# Nanobody changes against a phage glutaredoxin

The target was a glutaredoxin, possibly one domain of a larger protein, from an unclassified member of the Caudoviricetes.

Target sequence: MKGNIRIYGIENIATELAHALCDMAGVTPVKLLLNEHFKEETAIAIVDANYHETGYPIIFCGSKYLGGVDELRELLKNKC

The binder was a 122-residue nanobody (VHH), numbered here sequentially along its chain rather than by an antibody scheme.

Starting design: EVQLQASGGGFVQPGGSLRLSCAASGATFSDSYTGWFRQAPGKEREFVSAIDTGSSPTHYYADSVKGRFTISRDNSKNTVYLQMNSLRAEDTATYYCAWYPRRSSSLWQDYWGQGTQVTVSS

Predicted structure:
């Protein structure tokens, strides 16, 4: 088990890439969608707290902020 | 301003092939996440394929198209392609080119081209 990957996303190509990376690594992420599982205010708070600069998706491993698709890709090579 | 132009759709018989193209202005595909979504009438838009950034990008496919569709990018022409083989009636949809910057000052930007219609019917 690679840890509890959490993906805050929307319907965009980058969020789908994050999902695909997890699938290829055999990891089942917690998929969170704007206005279904969280609100924009939550996303803005996360962005401000972590200086997130890559838009959606916003990705965590457990409580640890990772970043976007690039950070997820590197994590999945090395495990959570 | 980012503008995306998808083309190459058409009418084909089952088992046939089509190649879609997406050209961009105001955006650089080589440092971006790019790909394709599709939407059939009365259905929600679904992911088809994506190509990652970099010189040796990973290629991603929805399960429904794996083995039949191939995504590629020509950075010299700033163009992304979707080669669609072994087409089925279920592939009938409007296909949209999608782009998302690898880095952005705006959290919520989405960039979608005009769609190109693919119709697979006998």
């Amino acid at each position: 088990m690679k840890g509890n990957i959490r993906i805050y996303g929307i319907e965009n190509i980058a969020t789908e890439l994050a999902h695909a990376l997890c699938d290829m690594a055999g990891v089942t992420p917690v998929k969170l969608l704007l206005n279904e599982h969280f609100k924009e205010e939550t996303a803005i708070a996360i962005v401000d707290a972590n200086y997130h600069e890559t838009g959606y998706p916003i990705i965590f491993c457990g409580s640890k902020y990772l970043g976007g698709v690039d950070e997820l890709r590197e994590l999945l090579k090395n495990k959570c | 301003e980012v503008q995306l132009q998808a083309s190459g759709g058409g009418f084909v018989q089952p088992g046939g092939s089509l190649r879609l193209s997406c050209a961009a202005s105001g955006a650089t595909f080589s440092d971006s996440y790019t790909g394709w979504f599709r939407q059939a009438p009365g259905k929600e838009r679904e992911f088809v394929s994506a190509i990652d950034t970099g010189s040796s990008p990973t290629h991603y496919y929805a399960d429904s198209v794996k083995g039949r569709f191939t995504i590629s990018r020509d950075n010299s022409k700033n163009t992304v392609y979707l080669q669609m083989n072994s087409l089925r009636a279920e592939d009938t949809a409007t296909y949209y080119c999608a782009w998302y910057p690898r880095r952005s000052s705006s959290l919520w930007q989405d960039y979608w081209g005009q769609g190109t219609q693919v119709t697979v019917s006998s």

The site included helical target residues from Ile13 to Met24, together with Glu40, Val47, Val69, Asp70 and Arg73. Loops supplied Ile10 to Asn12, Leu34 and His52 to Tyr56, and a strand supplied Ile58.

All structures and binding effects described here were computed, and none was measured. Each trial changed the working design, meaning the best nanobody so far, and was compared with it.

## 1. Asp52Phe

The binder's Asp52, in CDR2, formed a salt bridge with target Arg73. The Asp52Phe mutant was classified as affinity-neutral in the prediction and was not kept. The new ring packed against Arg73, perhaps making up for the lost charge pair, while some packing elsewhere disappeared.

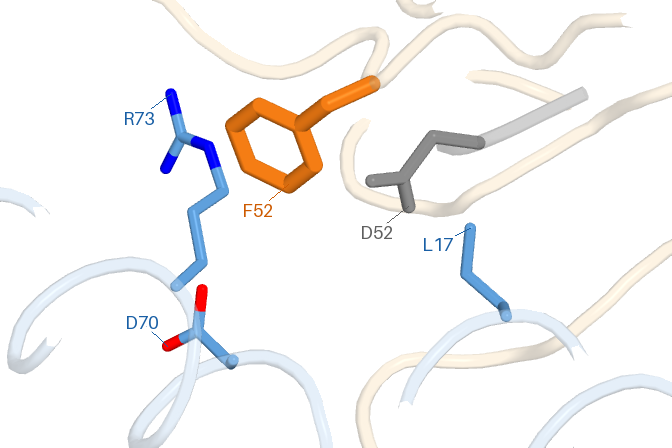
Asp52Phe beside target Leu17, Asp70 and Arg73, with the old side chain gray, the new one orange and target residues blue. Here and below, any dashes link polar atoms that lie close in one sampled model; the discussion ignores those that don't recur across predictions.

## 2. Tyr33Phe + Gly35Arg + Tyr100Arg

In CDR1, Tyr33 packed against target Ala14, Leu17 and Val69 and hydrogen-bonded to Asp70, while Gly35 grazed target Ile13. Tyr100, in CDR3, lay against target Asn12, Ile13, Ala14 and Gly55 and bonded to the Tyr56 backbone.

These changes lowered predicted affinity sharply and were dropped. No reliable bound structure emerged. Arginine may have been too bulky for the glycine's place, but no change was isolated.

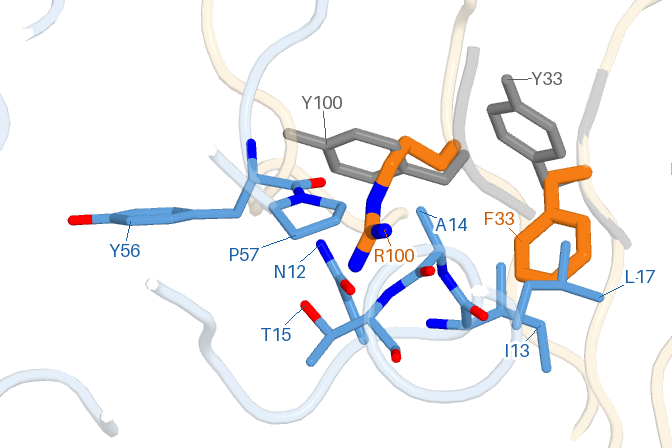
Tyr100Arg and Tyr33Phe laid onto the earlier pose, near target Asn12, Ile13, Ala14, Leu17 and Tyr56.

## 3. Tyr100Leu

Here the binder's Tyr100, which spanned target Asn12 to Ala14 and the Gly55–Tyr56 loop, was changed alone. Judged against the working design, the variant's predicted hold was neither firmer nor looser, so tyrosine stayed.

Leucine kept the packing on target Ile13 and Ala14 but lost the backbone hydrogen bond. Nonpolar contact apparently sufficed in this background.

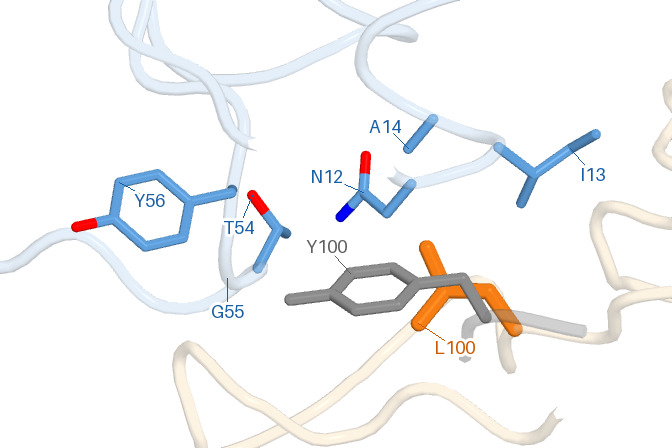
Tyr100Leu with target Asn12, Ile13, Ala14, Gly55 and Tyr56.

## 4. Asp52Ala

This change removed the binder carboxylate that paired with target Arg73. The mutant was expected to bind about as well as the working design and was not adopted.

Alanine scarcely reached Arg73, which instead hydrogen-bonded to the binder's Tyr60 and Ser56 backbone. With phenylalanine also tolerated, the salt bridge looked dispensable.

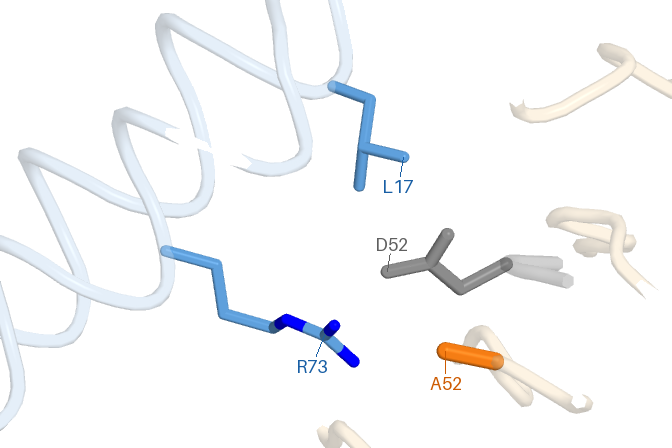
Asp52Ala with target Leu17 and Arg73.

## 5. Tyr100Phe + Arg102Ser + Asp110Leu

All of these positions were in CDR3. Tyr100 bonded to the target's Tyr56 backbone, Arg102 formed a salt bridge with target Asp70, and Asp110 lay at the edge of target Ile10 to Asn12.

Under this variant, interaction was predicted to be strongly disfavoured, and it was discarded. Its placement was too uncertain to read contacts from. Removing several polar groups together may have cost more than removing the tyrosine's hydroxyl had in trial 3.

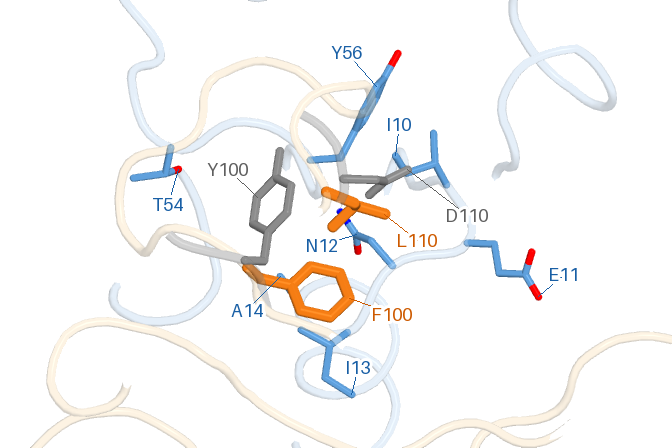
Tyr100Phe and Asp110Leu laid onto the earlier pose, near target Ile10 to Ala14 and Tyr56.

## 6. Tyr33His + Thr58Val + Tyr100Phe

The binder's Tyr33 and Tyr100 both covered target Ala14, and Thr58 in CDR2 rested on target Met24. The prediction classified the mutant as strongly affinity-reducing, and it was set aside.

Again there was no dependable pose. Histidine, being more polar, might have suited target Leu17 and Val69 poorly, though the other changes could also have been responsible.

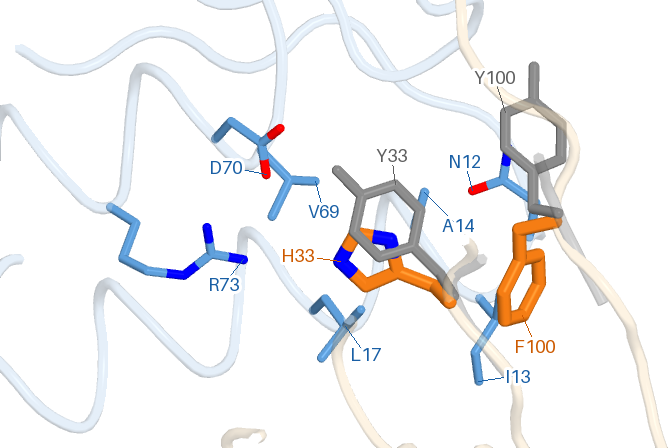
Tyr100Phe and Tyr33His laid onto the earlier pose, near target Ile13, Ala14, Leu17, Val69 and Asp70.

## 7. Thr34Ile + Trp108Phe + Asp110Gln

Thr34 in CDR1 just brushed target Ile13. In CDR3, Trp108 packed against target Glu40 and Tyr56 and hydrogen-bonded to Glu40, while Asp110 made little contact with target Ile10 to Asn12. Together the changes raised predicted affinity, and the variant became the working design.

Phe108 gave up the hydrogen bond but added packing on target Ile10 and Leu34. Gln110 lay against target Asn12 and bonded to the Ile13 backbone, while Ile34 stayed peripheral. Elsewhere, the binder's Ala98 met target Ile13, and target Arg73 exchanged the Asp52 salt bridge for hydrogen bonds with binder Tyr33 and Tyr60.

The smaller ring may have fitted its nonpolar surroundings better, and glutamine removed a negative charge near target Glu11. No single change could be credited.

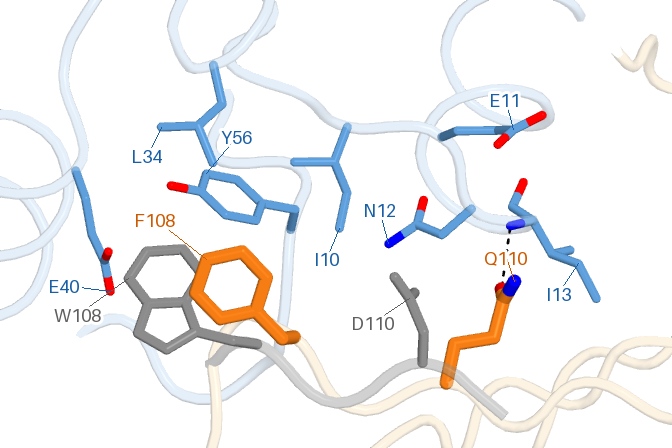
Trp108Phe and Asp110Gln with target Ile10, Asn12, Ile13, Leu34, Glu40 and Tyr56.

## 8. Ile34Thr + Trp99Ser + Leu107Met

The binder's Ile34 and Trp99 only grazed target Ile13. Leu107, in CDR3, packed against target Val47, Gly55, Tyr56 and Ile58, and its backbone bonded to that of Tyr56. Against the working design, the variant's modelled hold was looser, and it was rejected.

Met107 kept the packing but not the backbone bond, Ser99 had no consistent contact, and Thr34 remained marginal. Binder Tyr33 also lost its hydrogen bonds. Removing the tryptophan may have left CDR3 less well supported.

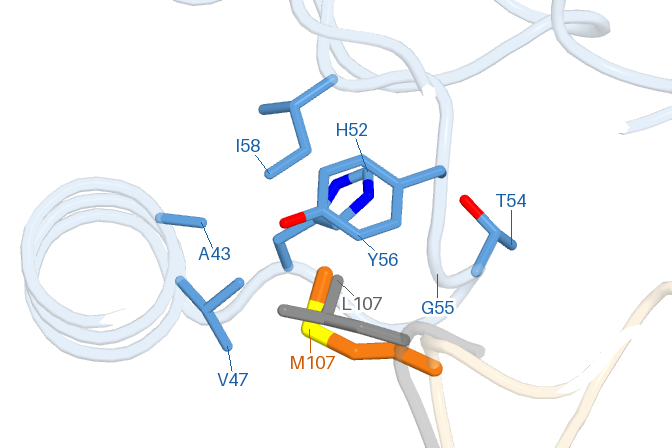
Leu107Met with target Val47, Gly55, Tyr56 and Ile58.

## 9. Tyr33Phe

In the working design, the binder's Tyr33 packed against target Ile13 and Leu17 and hydrogen-bonded to Asp70 and Arg73. The mutant was expected to bind more tightly, and it became the new working design.

Phe33 lost those hydrogen bonds but touched target Ala14 and Val69 as well as Ile13 and Leu17. The binder's Asp52 regained its salt bridge with target Arg73, although it also sat near the like-charged Asp70. Without a hydroxyl to satisfy, the ring probably settled better into the nonpolar patch.

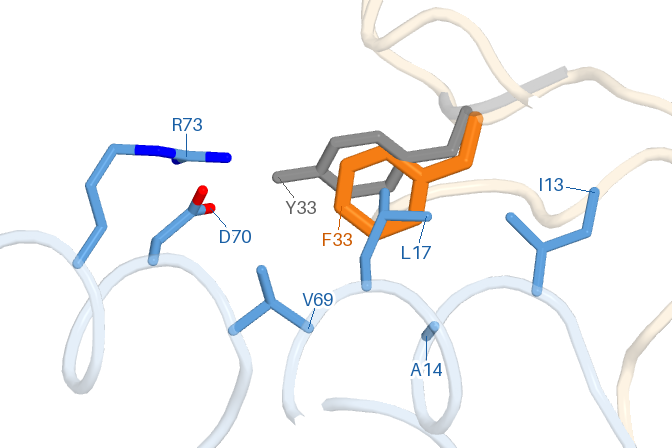
Tyr33Phe with target Ile13, Ala14, Leu17, Val69, Asp70 and Arg73.

## 10. Tyr100Glu + Arg102Ser + Leu107Ala

The binder's Tyr100 now packed against target Asn12 and Ala14 and bonded to the Gly55 and Tyr56 backbones. Arg102 paired with target Asp70, and Leu107 covered the patch around target Val47. With these changes, interaction was predicted to be heavily disfavoured, so none was kept.

Glu100 hydrogen-bonded to target Asn12 and the Ile13 and Ala14 backbones, but Ser102 and Ala107 lost steady contact. Binder Arg103 took over the salt bridge. The new polar contacts seemingly could not replace the lost packing.

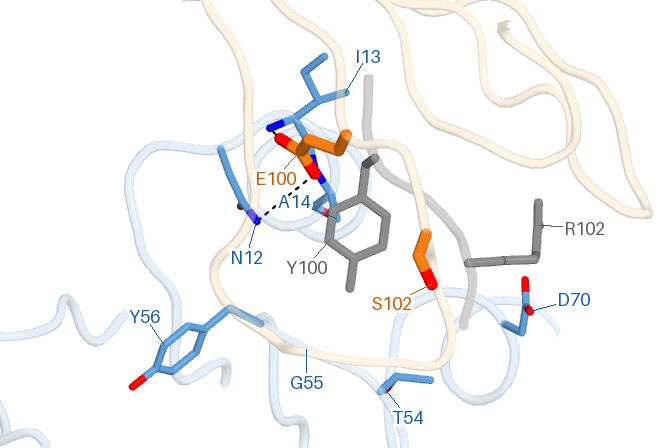
Tyr100Glu and Arg102Ser with target Asn12 to Ala14, Gly55, Tyr56 and Asp70.

## 11. Ile34Val

The binder's Ile34 had only glancing contact with target Ile13. The mutant's predicted class was affinity-neutral, and isoleucine stayed. Valine touched Ile13 just as lightly and no other contact changed, suggesting that either branched nonpolar residue would serve.

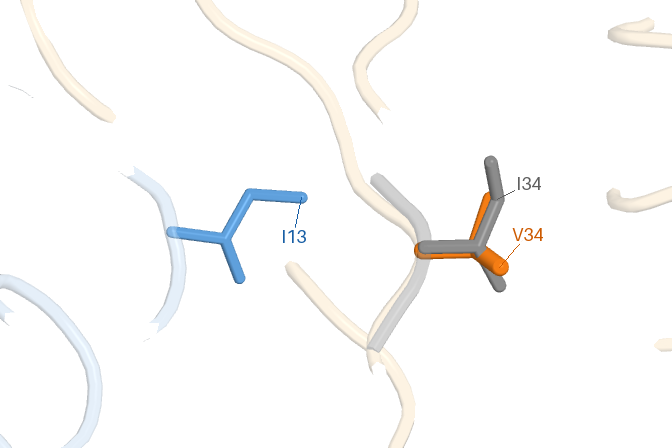
Ile34Val with target Ile13.

## 12. Phe33Tyr + Ile34Thr + Phe108Trp

These changes restored starting residues. The binder's Phe33 sat in the patch around target Leu17, Ile34 brushed target Ile13, and Phe108 packed against target Ile10, Leu34, Glu40 and Tyr56. The reversal cut predicted affinity steeply and was dropped.

Tyr33 lost target Ile13 without regaining a hydrogen bond, Trp108 merely skimmed target Ile10, and Thr34 stayed peripheral. Binder Leu107 also lost its backbone bond. Retaining Gln110 was evidently not enough, and the larger ring at 108 may have unsettled CDR3.

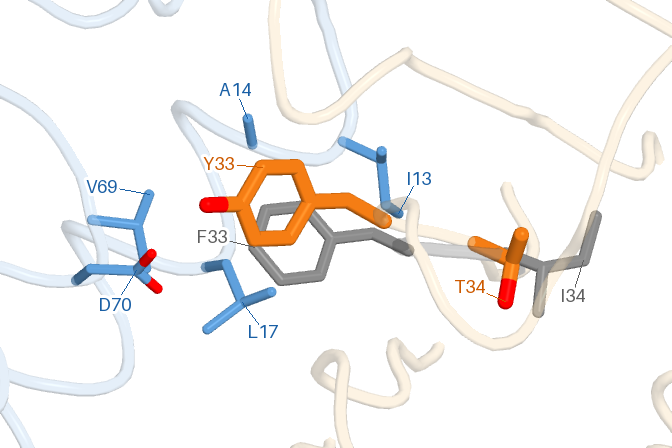
Phe33Tyr and Ile34Thr with target Ile13, Ala14, Leu17, Val69 and Asp70.

## 13. Gly35Arg + Ala98Val + Ser104Gly

The binder's Gly35 grazed target Ile13 and Ala98 packed against it, while Ser104 skirted target Glu53 to Gly55. Compared with the working design, the predicted hold was far looser, and the variant was discarded.

No trustworthy pose was found, as in the earlier trial containing Gly35Arg. Larger side chains probably crowded target Ile13, although neither enlargement was tested alone.

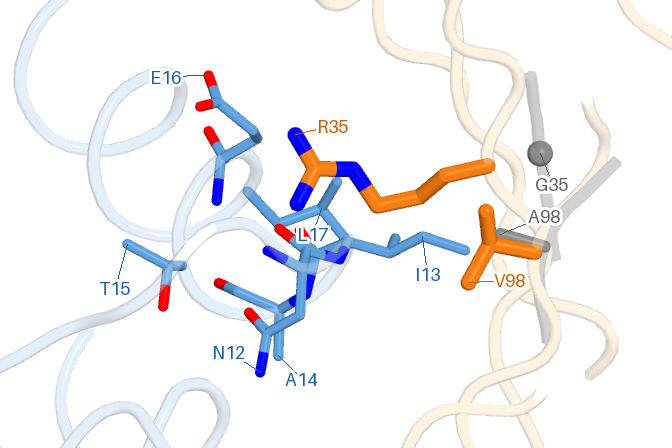
Gly35Arg and Ala98Val laid onto the earlier pose, near target Asn12 to Leu17.

## 14. Ile34Thr + Leu107Ser + Gln110Pro

The binder's Ile34 was marginal to the interface, Leu107 packed against target Val47, Gly55, Tyr56 and Ile58, and Gln110 bonded to the target's Ile13 backbone. The mutant was expected to bind much more weakly and was not retained.

Ser107 only brushed target Gly55, Pro110 made little contact, and Thr34 stayed at the margin. Serine was likely too small and polar for the leucine's patch, and proline had no donor to replace the glutamine amide.

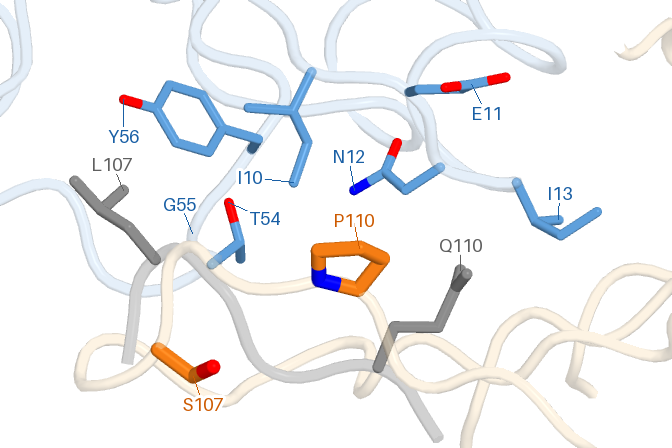
Leu107Ser and Gln110Pro with target Ile10 to Ile13, Gly55 and Tyr56.

## 15. Arg102Lys + Ser106Thr + Gln110Pro

In CDR3, Arg102 paired with target Asp70 close to Arg73, Ser106 skimmed target Thr54 and Gly55, and Gln110 engaged target Asn12 and Ile13. Interaction was computed to be strongly disfavoured under this variant, which was dropped.

Lys102 kept the salt bridge and Thr106 remained peripheral. Pro110 packed against Asn12 but lost the hydrogen bond to Ile13. As the change shared with trial 14, proline was a plausible cause, perhaps also through constraining the base of CDR3.

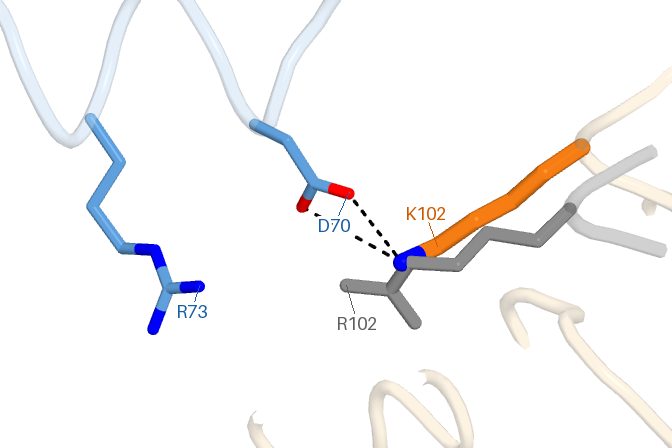
Arg102Lys with target Asp70 and Arg73.

## 16. Asp52Glu + Ala98Gly + Phe108Leu

The binder's Asp52 paired with target Arg73, Ala98 rested on target Ile13, and Phe108 contacted target Ile10, Leu34, Glu40 and Tyr56. The prediction classed this mutant as strongly affinity-reducing, and the working design stood.

Glu52 preserved the salt bridge, but Gly98 hardly reached Ile13 and Leu108 packed only against Tyr56. Binder Gln110 also lost its hydrogen bond. The smaller side chains probably left the interface underfilled.

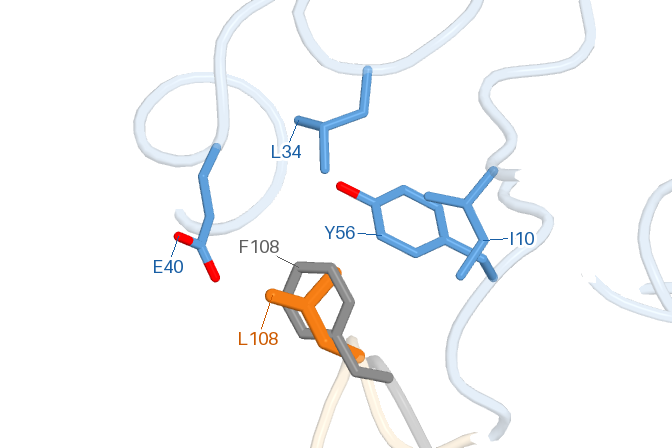
Phe108Leu with target Ile10, Leu34, Glu40 and Tyr56.

## 17. Phe33Trp + Ile34Thr + Tyr100Phe

The binder's Phe33 covered target Ile13, Ala14, Leu17 and Val69, Ile34 brushed Ile13, and Tyr100 bonded to the target's Gly55–Tyr56 backbone. These changes greatly lowered predicted affinity and were rejected.

The nanobody shifted on the target. Trp33 moved toward target Leu21 and Arg73 and hydrogen-bonded to Asp70, Phe100 packed against target Ile13, Ala14 and Leu17, and Thr34 lost steady contact. Framework Arg45 switched its salt bridge from target Glu11 to Glu16. The bulkier ring at 33 may have driven this movement.

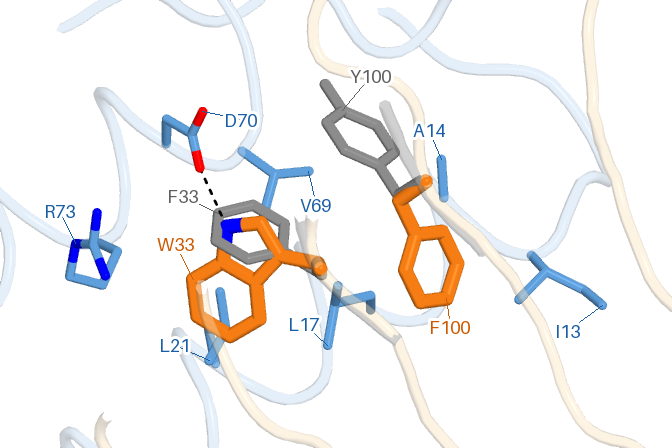
Phe33Trp and Tyr100Phe with target Ala14, Leu17, Leu21, Asp70 and Arg73, the old binder laid onto the new pose.

## 18. Tyr100Arg + Arg102Lys + Ser106Ala

The binder's Tyr100 linked target Asn12 and Ala14 to the Gly55–Tyr56 loop, Arg102 paired with target Asp70, and Ser106 lay at that loop's edge. Judged against the working design, the variant's predicted hold was looser, and it was not kept.

Arg100 packed against target Ala14 and bonded to the Thr54 and Tyr56 backbones, Lys102 kept the salt bridge, and Ala106 stayed marginal. Packing was lost on target Asn12 from position 100 and on target Ile58 from Leu107, but the contacts did not clearly explain the decline.

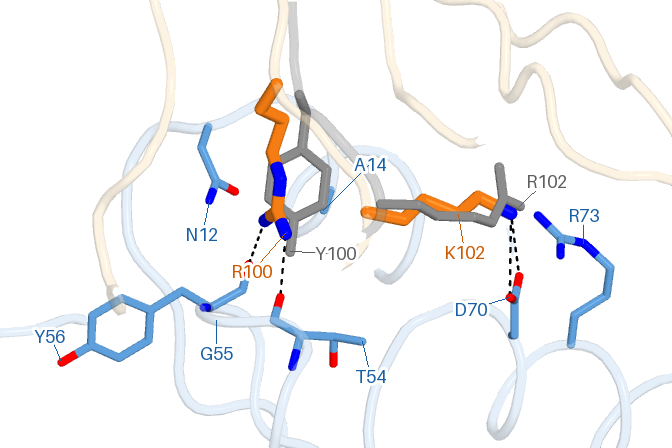
Tyr100Arg and Arg102Lys with target Ala14, Thr54, Tyr56, Asp70 and Arg73.

## The final design

The best design came from trial 9 and carried Tyr33Phe + Thr34Ile + Trp108Phe + Asp110Gln. It was predicted to bind far better than the starting design, with a confidently modelled interface.

Final sequence: EVQLQASGGGFVQPGGSLRLSCAASGATFSDSFIGWFRQAPGKEREFVSAIDTGSSPTHYYADSVKGRFTISRDNSKNTVYLQMNSLRAEDTATYYCAWYPRRSSSLFQQYWGQGTQVTVSS

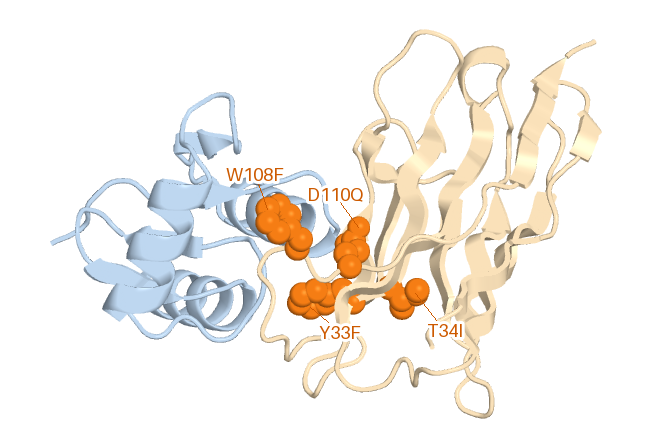
The final complex, with the target pale blue, the binder pale orange and side chains that differ from the start as orange spheres.

## What this target wanted from a binder

The predictions favoured closely fitted nonpolar side chains. The clearest case was phenylalanine at binder position 33, against target Ile13, Ala14, Leu17 and Val69, which outperformed tyrosine in a single change. With evidence from combined changes, they also favoured Phe108 against target Ile10, Leu34 and Tyr56, Leu107 against target Val47 and Ile58, and the small Gly35 and Ala98 beside target Ile13.

Around these, the favoured design used Gln110 and Tyr100 to hydrogen-bond to the target's backbone, and Arg102 to pair with target Asp70. Its framework residues Phe37, Phe47 and Tyr60 covered the helix from target Ile13 to Met24, and Arg45 paired with target Glu11, though none of them was varied. Binder positions 52 and 100 accepted the single changes tried on the starting design, and position 34 accepted valine for isoleucine.

The predictions disfavoured variants with arginine at binder position 35, proline at 110, alanine or serine at 107, tryptophan at 33, or a return to threonine at 34. Each of these came with other changes, so they remained cautions rather than isolated effects.